# Reading a minibinder's interface with a polymer-forming cytoskeletal protein

The target is a polymer-forming cytoskeletal protein from Gemmatimonadota, or possibly one domain of it: MAIFSNTPREPEANQMRRRTDHTSLSIIAKDLTVTGDLETEGVVKIEGKVKGVIRAKTQALIAPGALVQGDVHTAEAVVGGRVEGNIHATDRVEVQATAEVQGDVFTRRVVVLEGGSVNGSIKMESARDPKAVPKPEPKPVPELGPKG

The starting design is a minibinder of 77 residues: SREWVFPAGLRIIRHDDGSFTVLGENMNLHFSLDFESVEQVSPDEVILRARDPNSGETIVMRFYRRNGKWVLEAELQ

Structure prediction before any mutation:
Amino acid sequence: MAIFSNTPREPEANQMRRRTDHTSLSIIAKDLTVTGDLETEGVVKIEGKVKGVIRAKTQALIAPGALVQGDVHTAEAVVGGRVEGNIHATDRVEVQATAEVQGDVFTRRVVVLEGGSVNGSIKMESARDPKAVPKPEPKPVPELGPKG
Amino acid sequence: SREWVFPAGLRIIRHDDGSFTVLGENMNLHFSLDFESVEQVSPDEVILRARDPNSGETIVMRFYRRNGKWVLEAELQ
Repeated sequence: MAIFSNTPREPEANQMRRRTDHTSLSIIAKDLTVTGDLETEGVVKIEGKVKGVIRAKTQALIAPGALVQGDVHTAEAVVGGRVEGNIHATDRVEVQATAEVQGDVFTRRVVVLEGGSVNGSIKMESARDPKAVPKPEPKPVPELGPKG
Repeated sequence: SREWVFPAGLRIIRHDDGSFTVLGENMNLHFSLDFESVEQVSPDEVILRARDPNSGETIVMRFYRRNGKWVLEAELQ
């Protein structure tokens, strides 16, 4: 049974620490506001506020009540809070029932629980996103031009 | 544009450019994929097929109900 729960919960970060001892986990606590970019090879859980870009190679968890003002780049994003920006998740985005996304979602897999809100477009893309992965082509400039 | 209406408030709108929007109670999702077909396979399950305009591959989207709520799962393989 692959039915996802619609219970977005704050305690998941603590349980992840206890159950994933070999996985790096960074937590931005509920009372913390970060102005700047975050980068980790592992997992980041946002319980507070981030004004900037999030780059989490493995997973980004946006808890209910959290606010991210900026873009998110990750392999998997689980969104229970508010994101004002675009989400680029090469593998998967889950939009939980409490989530509010204001921006576009780029991913190869999406799960949306009813109650979750996306005000923007969901753009289904393979891992060969032209902006994310350079190809052997005669176009050396990263900006490809057809975006209006 | 065209519209399909399903039980429990699920609606699918195909726009003139071939893209589509999925509407539900507190669900409003726009997909930049070329709509192909939609079929209700059971009272609680709808299958939508769309095409990635870049690769030409079909994306299968499954809408199913769990405890009275719709869940959408979509995957590009």

The site runs from R108 to S126 of the target, where two stretches of strand are joined by a loop containing E114 and G115. The binder's strand 8 (W70 to L76) pairs through backbone hydrogen bonds with the target's R108 to E114. Its strand 4 and the following loop (M27 to L33) lie along the target's V112, V118, I122 and M124, with backbone bonds to I122.

Every structure and binding outcome described here comes from computational prediction, and none from measurement. Each mutant is made from the best design so far, called the template, and is compared with it.

## The binder's strands and their neighbors

The binder's E73, in strand 8, rests against the target's V111. How does E73R, which reverses the charge, compare with the starting design?

Result: The mutant is a poorer predicted binder, and the change is dropped. No reliable bound structure emerges, so the arginine's contacts are unknown. One possibility is that a positive charge is unwelcome near the target's R109, which lies on the same face of its strand as V111.

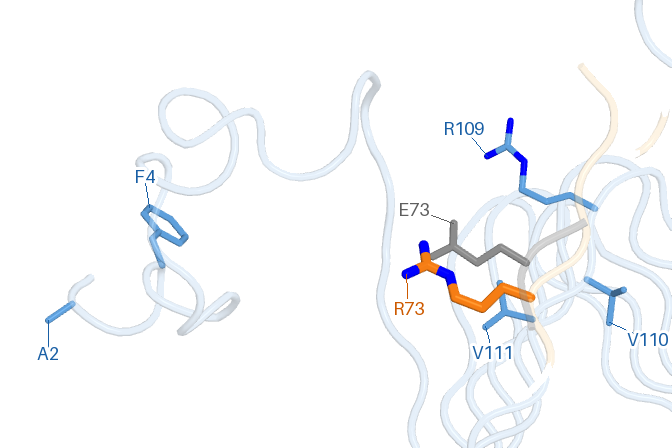
E73R is shown with the old side chain in gray, the new one in orange and target residues, including R109, V110 and V111, in blue. Throughout, dashed lines are the polar contacts of just the one model drawn; a bond that most other predictions lack is treated as absent in the text.

Next door, the binder's L72 shares backbone hydrogen bonding with the target's V112 and leans its side chain on that residue. What does the shorter side chain of L72V do?

Result: L72V is a better predicted binder and becomes the template. The binder settles in a shifted position, keeping the backbone pairing with V112 but giving up the side-chain contact. Valine branches at its beta carbon and favors strand geometry, so it may steady the pairing, or its smaller size may let the strands sit together more comfortably.

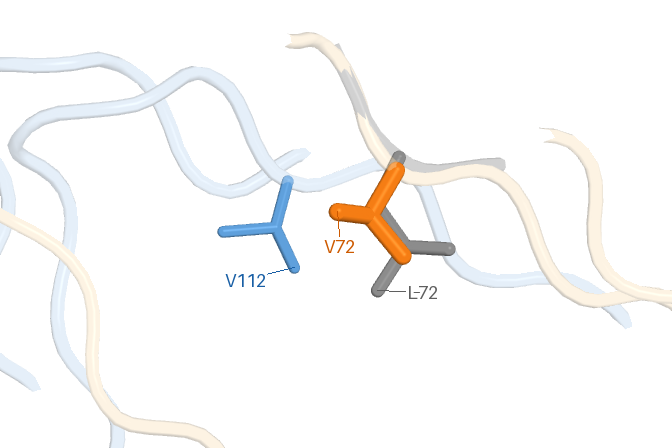
L72V appears beside the target's V112, with the old binder overlaid on the new pose.

In strand 4, the ring of the binder's F31 lies against the target's I122. What happens with F31K?

Result: Lysine makes this a far poorer predicted binder, with no trustworthy placement on the target. The likely cause is that a charged, flexible chain replaces a rigid ring on a nonpolar surface, where the charge would be costly to remove from water. F31 stays.

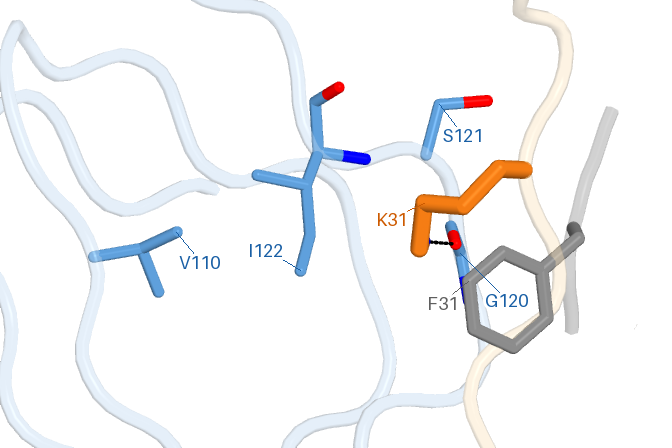
F31K is drawn with the target's V110, G120, S121 and I122.

The binder's F35 sits in strand 5 and has no lasting contact with the target. How does F35M fare?

Result: This mutant is a better predicted binder, so the template now carries F35M/L72V. Methionine makes no lasting contact with the target either, and the interface therefore offers no explanation. An effect on the binder's own packing is possible.

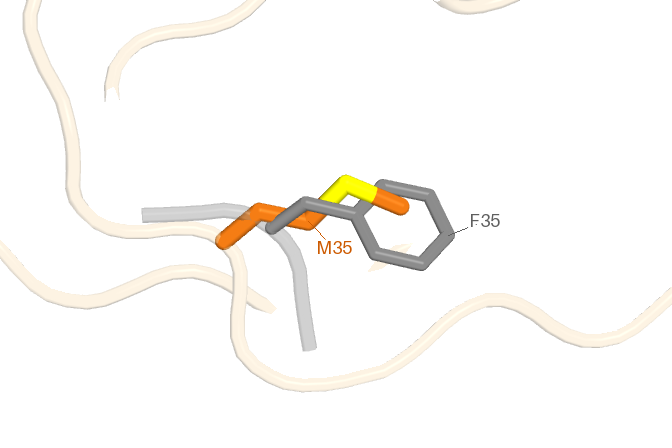
F35M is shown with no target residue close enough to be drawn.

Back at the binder's F31, which contacts the target's I122, F31M offers a flexible but uncharged side chain. What is the effect?

Result: The mutant is a far poorer predicted binder and is set aside. Methionine still reaches I122, but the binder moves and its H30 loses a hydrogen bond to the target's S121. Charge thus cannot be the whole story at position 31. Taken with F31K, this suggests that the ring's shape and rigidity matter.

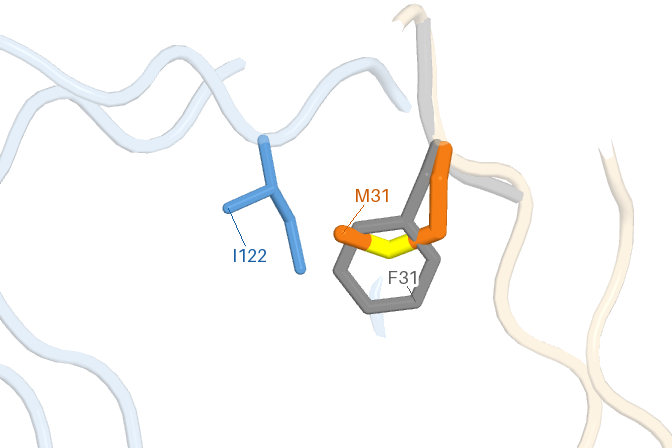
F31M is seen against the target's I122, with the old binder superimposed on the new pose.

## Around the target's V112 to G115

In the template, the binder's loop residue N26 uses its backbone to hydrogen-bond to the target's E114 and to the backbone of G115. What follows from N26T?

Result: A poorer predicted binder comes of it, and N26 is retained. Threonine bonds to the backbone of G115, but the earlier main-chain bonds to E114 and G115 are gone. Asparagine readily adopts turn conformations that beta-branched threonine resists, which may be why it presents the loop's backbone better.

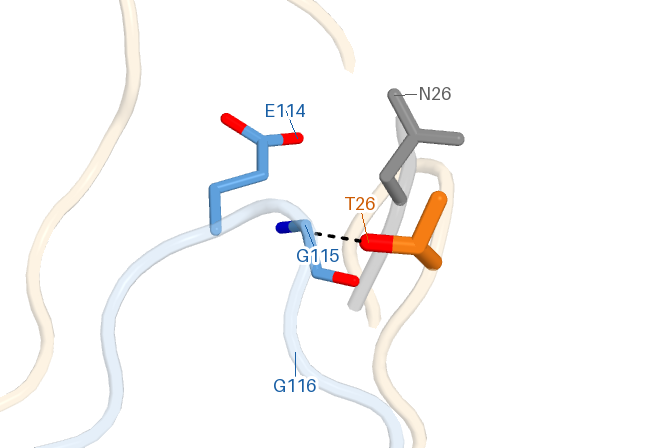
N26T is pictured with the target's E114, G115 and G116.

The binder's V72 pairs through its backbone with the target's V112. How does V72D, similar in size but charged, compare?

Result: V72D is a far poorer predicted binder, so valine remains. The backbone pairing survives, although the bond from the binder's H30 to the target's S121 does not. Aspartate is a weak strand former and puts a charge beside nonpolar V112. Leucine, valine and aspartate together suggest that this position suits a compact, nonpolar, strand-favoring residue.

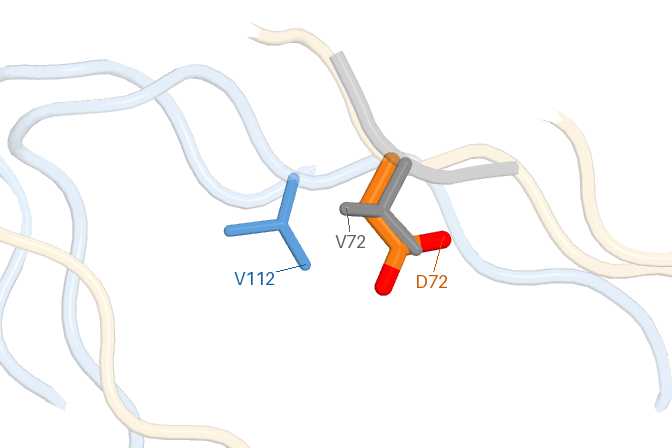
V72D is shown next to the target's V112.

At the start of strand 4, the binder's M27 lies across the target's V112 and E114. What does the aromatic ring of M27F bring?

Result: It gives a far poorer predicted binder and is not kept. Phenylalanine touches E114 but no longer V112, the binder is displaced, and its H30 lets go of the target's S121. A flexible methionine can probably bend into a space that a broad, stiff ring cannot fill.

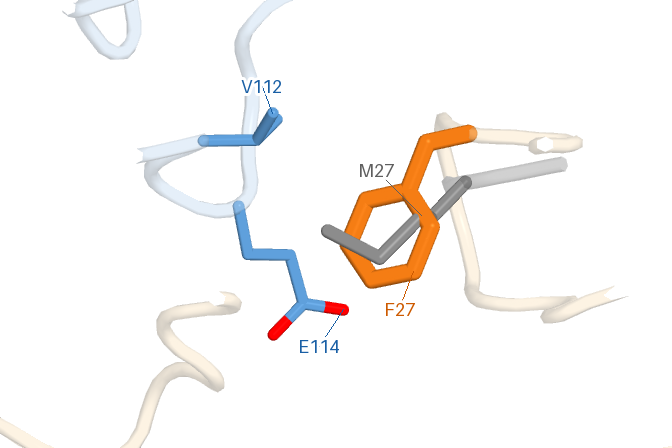
M27F is drawn with the target's V112 and E114, the old binder being laid over the new pose.

In the template, the binder's V71 in strand 8 only grazes the target's V111 and V112. What happens when V71A trims it?

Result: The mutant is a far poorer predicted binder, and V71 stays. Alanine contacts the target's L113 in an altered pose, while the binder's N26 loses its backbone bond with the target's G115. Valine may serve mainly to hold strand 8 in shape, which alanine would do less well. Light contact with the target does not make a residue dispensable.

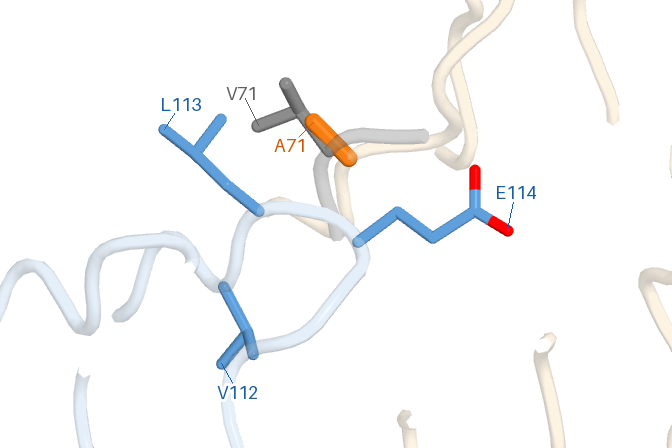
V71A appears with the target's V112, L113 and E114, with the old binder overlaid on the new pose.

## Facing the target's R108 and R109

Near the end of strand 8, the binder's E75 lies along the target's R109 and, in the template, forms a salt bridge with it. How does E75Y do?

Result: With tyrosine, the design is a far poorer predicted binder and has no dependable bound structure. An aromatic ring can stack on arginine in principle, but here the lost negative charge, the added bulk or both seem to count for more. The change is discarded.

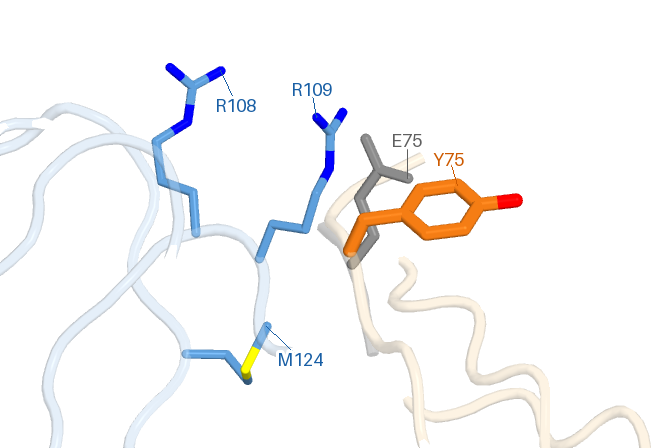
E75Y is shown with the target's R108, R109 and M124.

The binder's L76 makes a backbone bond with the target's R108, and its side chain nestles among R108, M124, E125 and S126. What is the outcome of L76D, which places an acid near that arginine?

Result: L76D is a poorer predicted binder, so leucine is kept. The backbone bond to R108 holds, but the side-chain packing disappears and no salt bridge replaces it. This spot appears to reward nonpolar bulk more than an opposite charge.

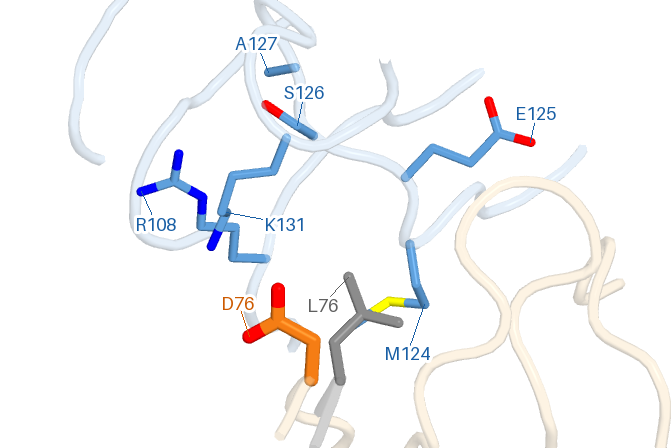
L76D is drawn among target residues that include R108, M124, E125 and S126.

E75N exchanges the binder's salt-bridge partner for the target's R109 for a shorter, neutral amide. How does it compare with the template?

Result: This too is a far poorer predicted binder, and E75 remains. Asparagine touches R109 and hydrogen-bonds to it, but the salt bridge is lost and the binder shifts. Since both a large and a small neutral replacement fare badly, glutamate's charge, perhaps along with its reach, is the likeliest thing missing.

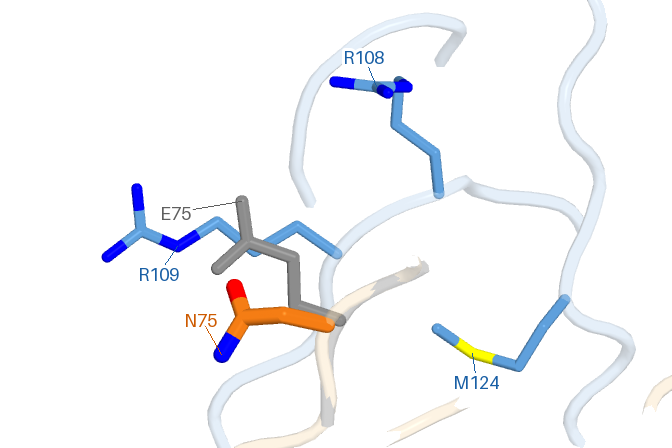
E75N is pictured with the target's R108, R109 and M124.

## The target's I122 to S126 and the rim of the site

F31W enlarges the ring that the binder sets against the target's I122. What does the extra surface do?

Result: The mutant is a poorer predicted binder, though the drop is smaller than with lysine or methionine. Tryptophan reaches both I122 and M124, but the pose changes. The binder's L29 parts from I122, its H30 from S121 and its L33 from M124. An aromatic ring seems to suit this position, yet the larger one probably crowds its neighbors off the target. F31 is retained.

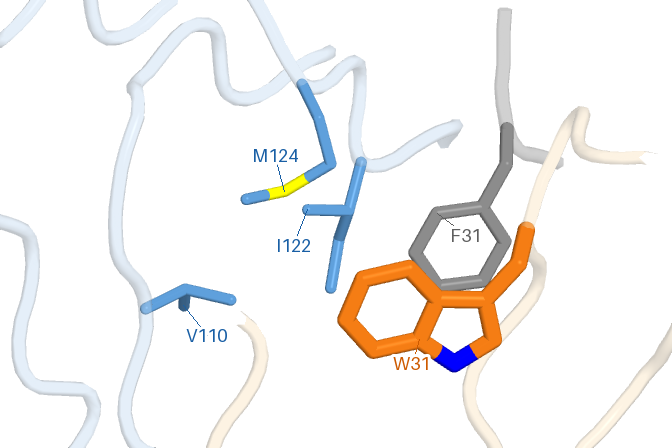
F31W is shown with the target's V110, I122 and M124.

The binder's E57, in strand 7, just brushes the target's S126. What comes of E57D, which shortens the side chain and keeps its charge?

Result: As a predicted binder it is about level with the template, which stays as it is. Aspartate has no lasting target contact, suggesting that the touch on S126 contributes little. The bond from the binder's H30 to the target's S121 also disappears, so its loss alone is unlikely to explain the large drops in other mutants.

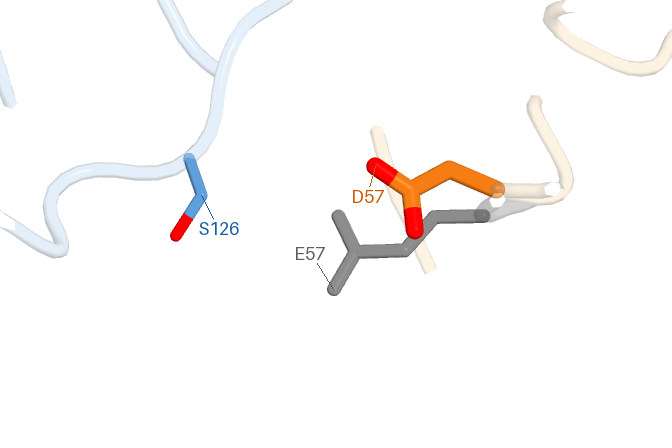
E57D is drawn near the target's S126.

In the loop after strand 4, the binder's L33 rests on the target's M124. How does L33F compare?

Result: Phenylalanine yields a better predicted binder, and the template becomes L33F/F35M/L72V. The new ring also lies on M124. Aromatic rings often pack well against methionine, and this loop may have room for a broader side chain that covers it more fully.

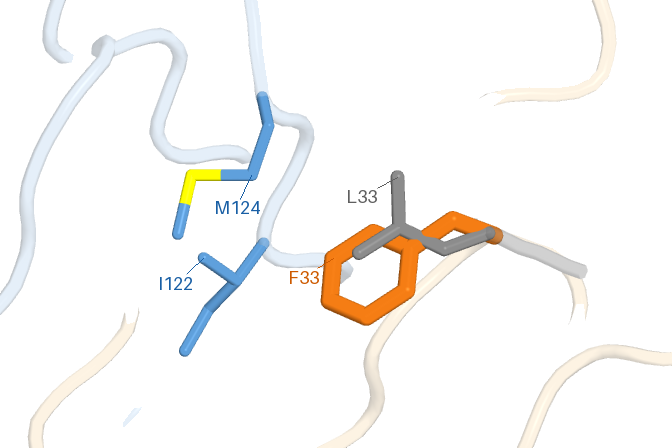
L33F appears with the target's I122 and M124.

The binder's G24, in strand 3, makes only glancing contact with the target's E114. What does adding a methyl group through G24A do?

Result: G24A is a better predicted binder and joins the template. Alanine itself still hardly meets E114, but the binder's nearby N26 now packs against it. Replacing glycine restricts the backbone, which may hold the adjoining loop in a shape that fits the target.

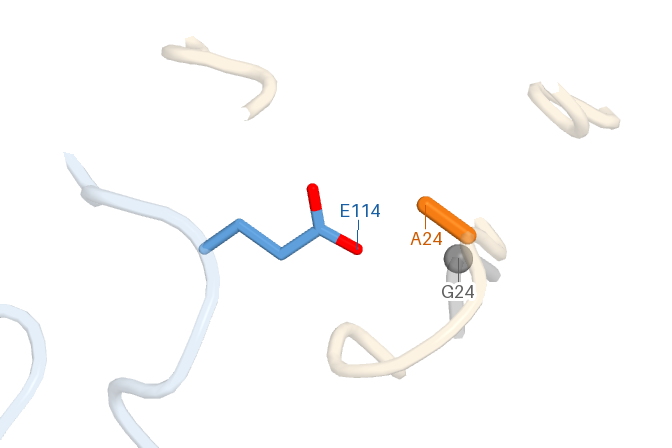
G24A is shown beside the target's E114.

## What this target wants from a binder

The best design overall carries G24A/L33F/F35M/L72V: SREWVFPAGLRIIRHDDGSFTVLAENMNLHFSFDMESVEQVSPDEVILRARDPNSGETIVMRFYRRNGKWVVEAELQ

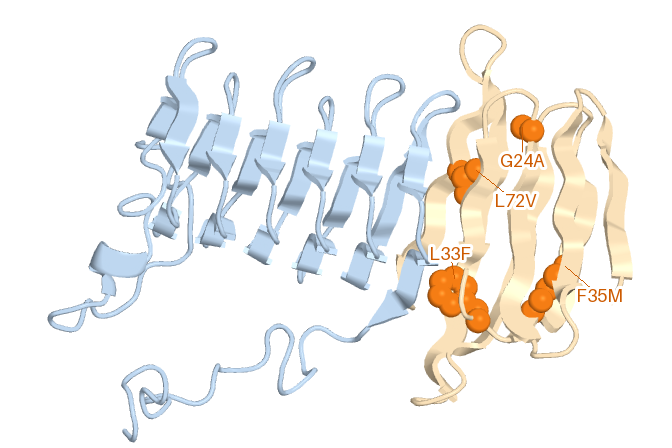
The whole final complex has the target in pale blue, the binder in pale orange and the side chains that differ from the start as orange spheres.

This design is a far better predicted binder than the starting one, and its interface is modelled with confidence. In that model the binder's F33 touches the target's K123 as well as M124, and the binder's I59 also meets M124.

The predictions favor a binder that pairs its backbone with both target strands, through positions 70, 72, 74 and 76 on one side and 30 and 32 on the other. Valine is preferred at 71 and 72, probably for strand shape. Alanine at 24 and asparagine at 26 suit the approach to the target's E114 and G115.

Over the target's nonpolar V112, I122 and M124, the predictions favor closely fitted side chains: flexible methionine at 27, phenylalanine at 31 and 33, and leucine at 76. Away from the interface, methionine is favored over phenylalanine at 35 for reasons the contacts do not reveal. Near the target's R109, glutamate is preferred at both 73 and 75, although the final model shows E75 packing on R109 without the salt bridge seen earlier.

The predictions argue against charges at 31, 72 and 76, arginine at 73, and neutral replacements at 75. They also disfavor a ring at 27, a larger ring or a flexible chain at 31, threonine at 26 and trimming 71 to alanine.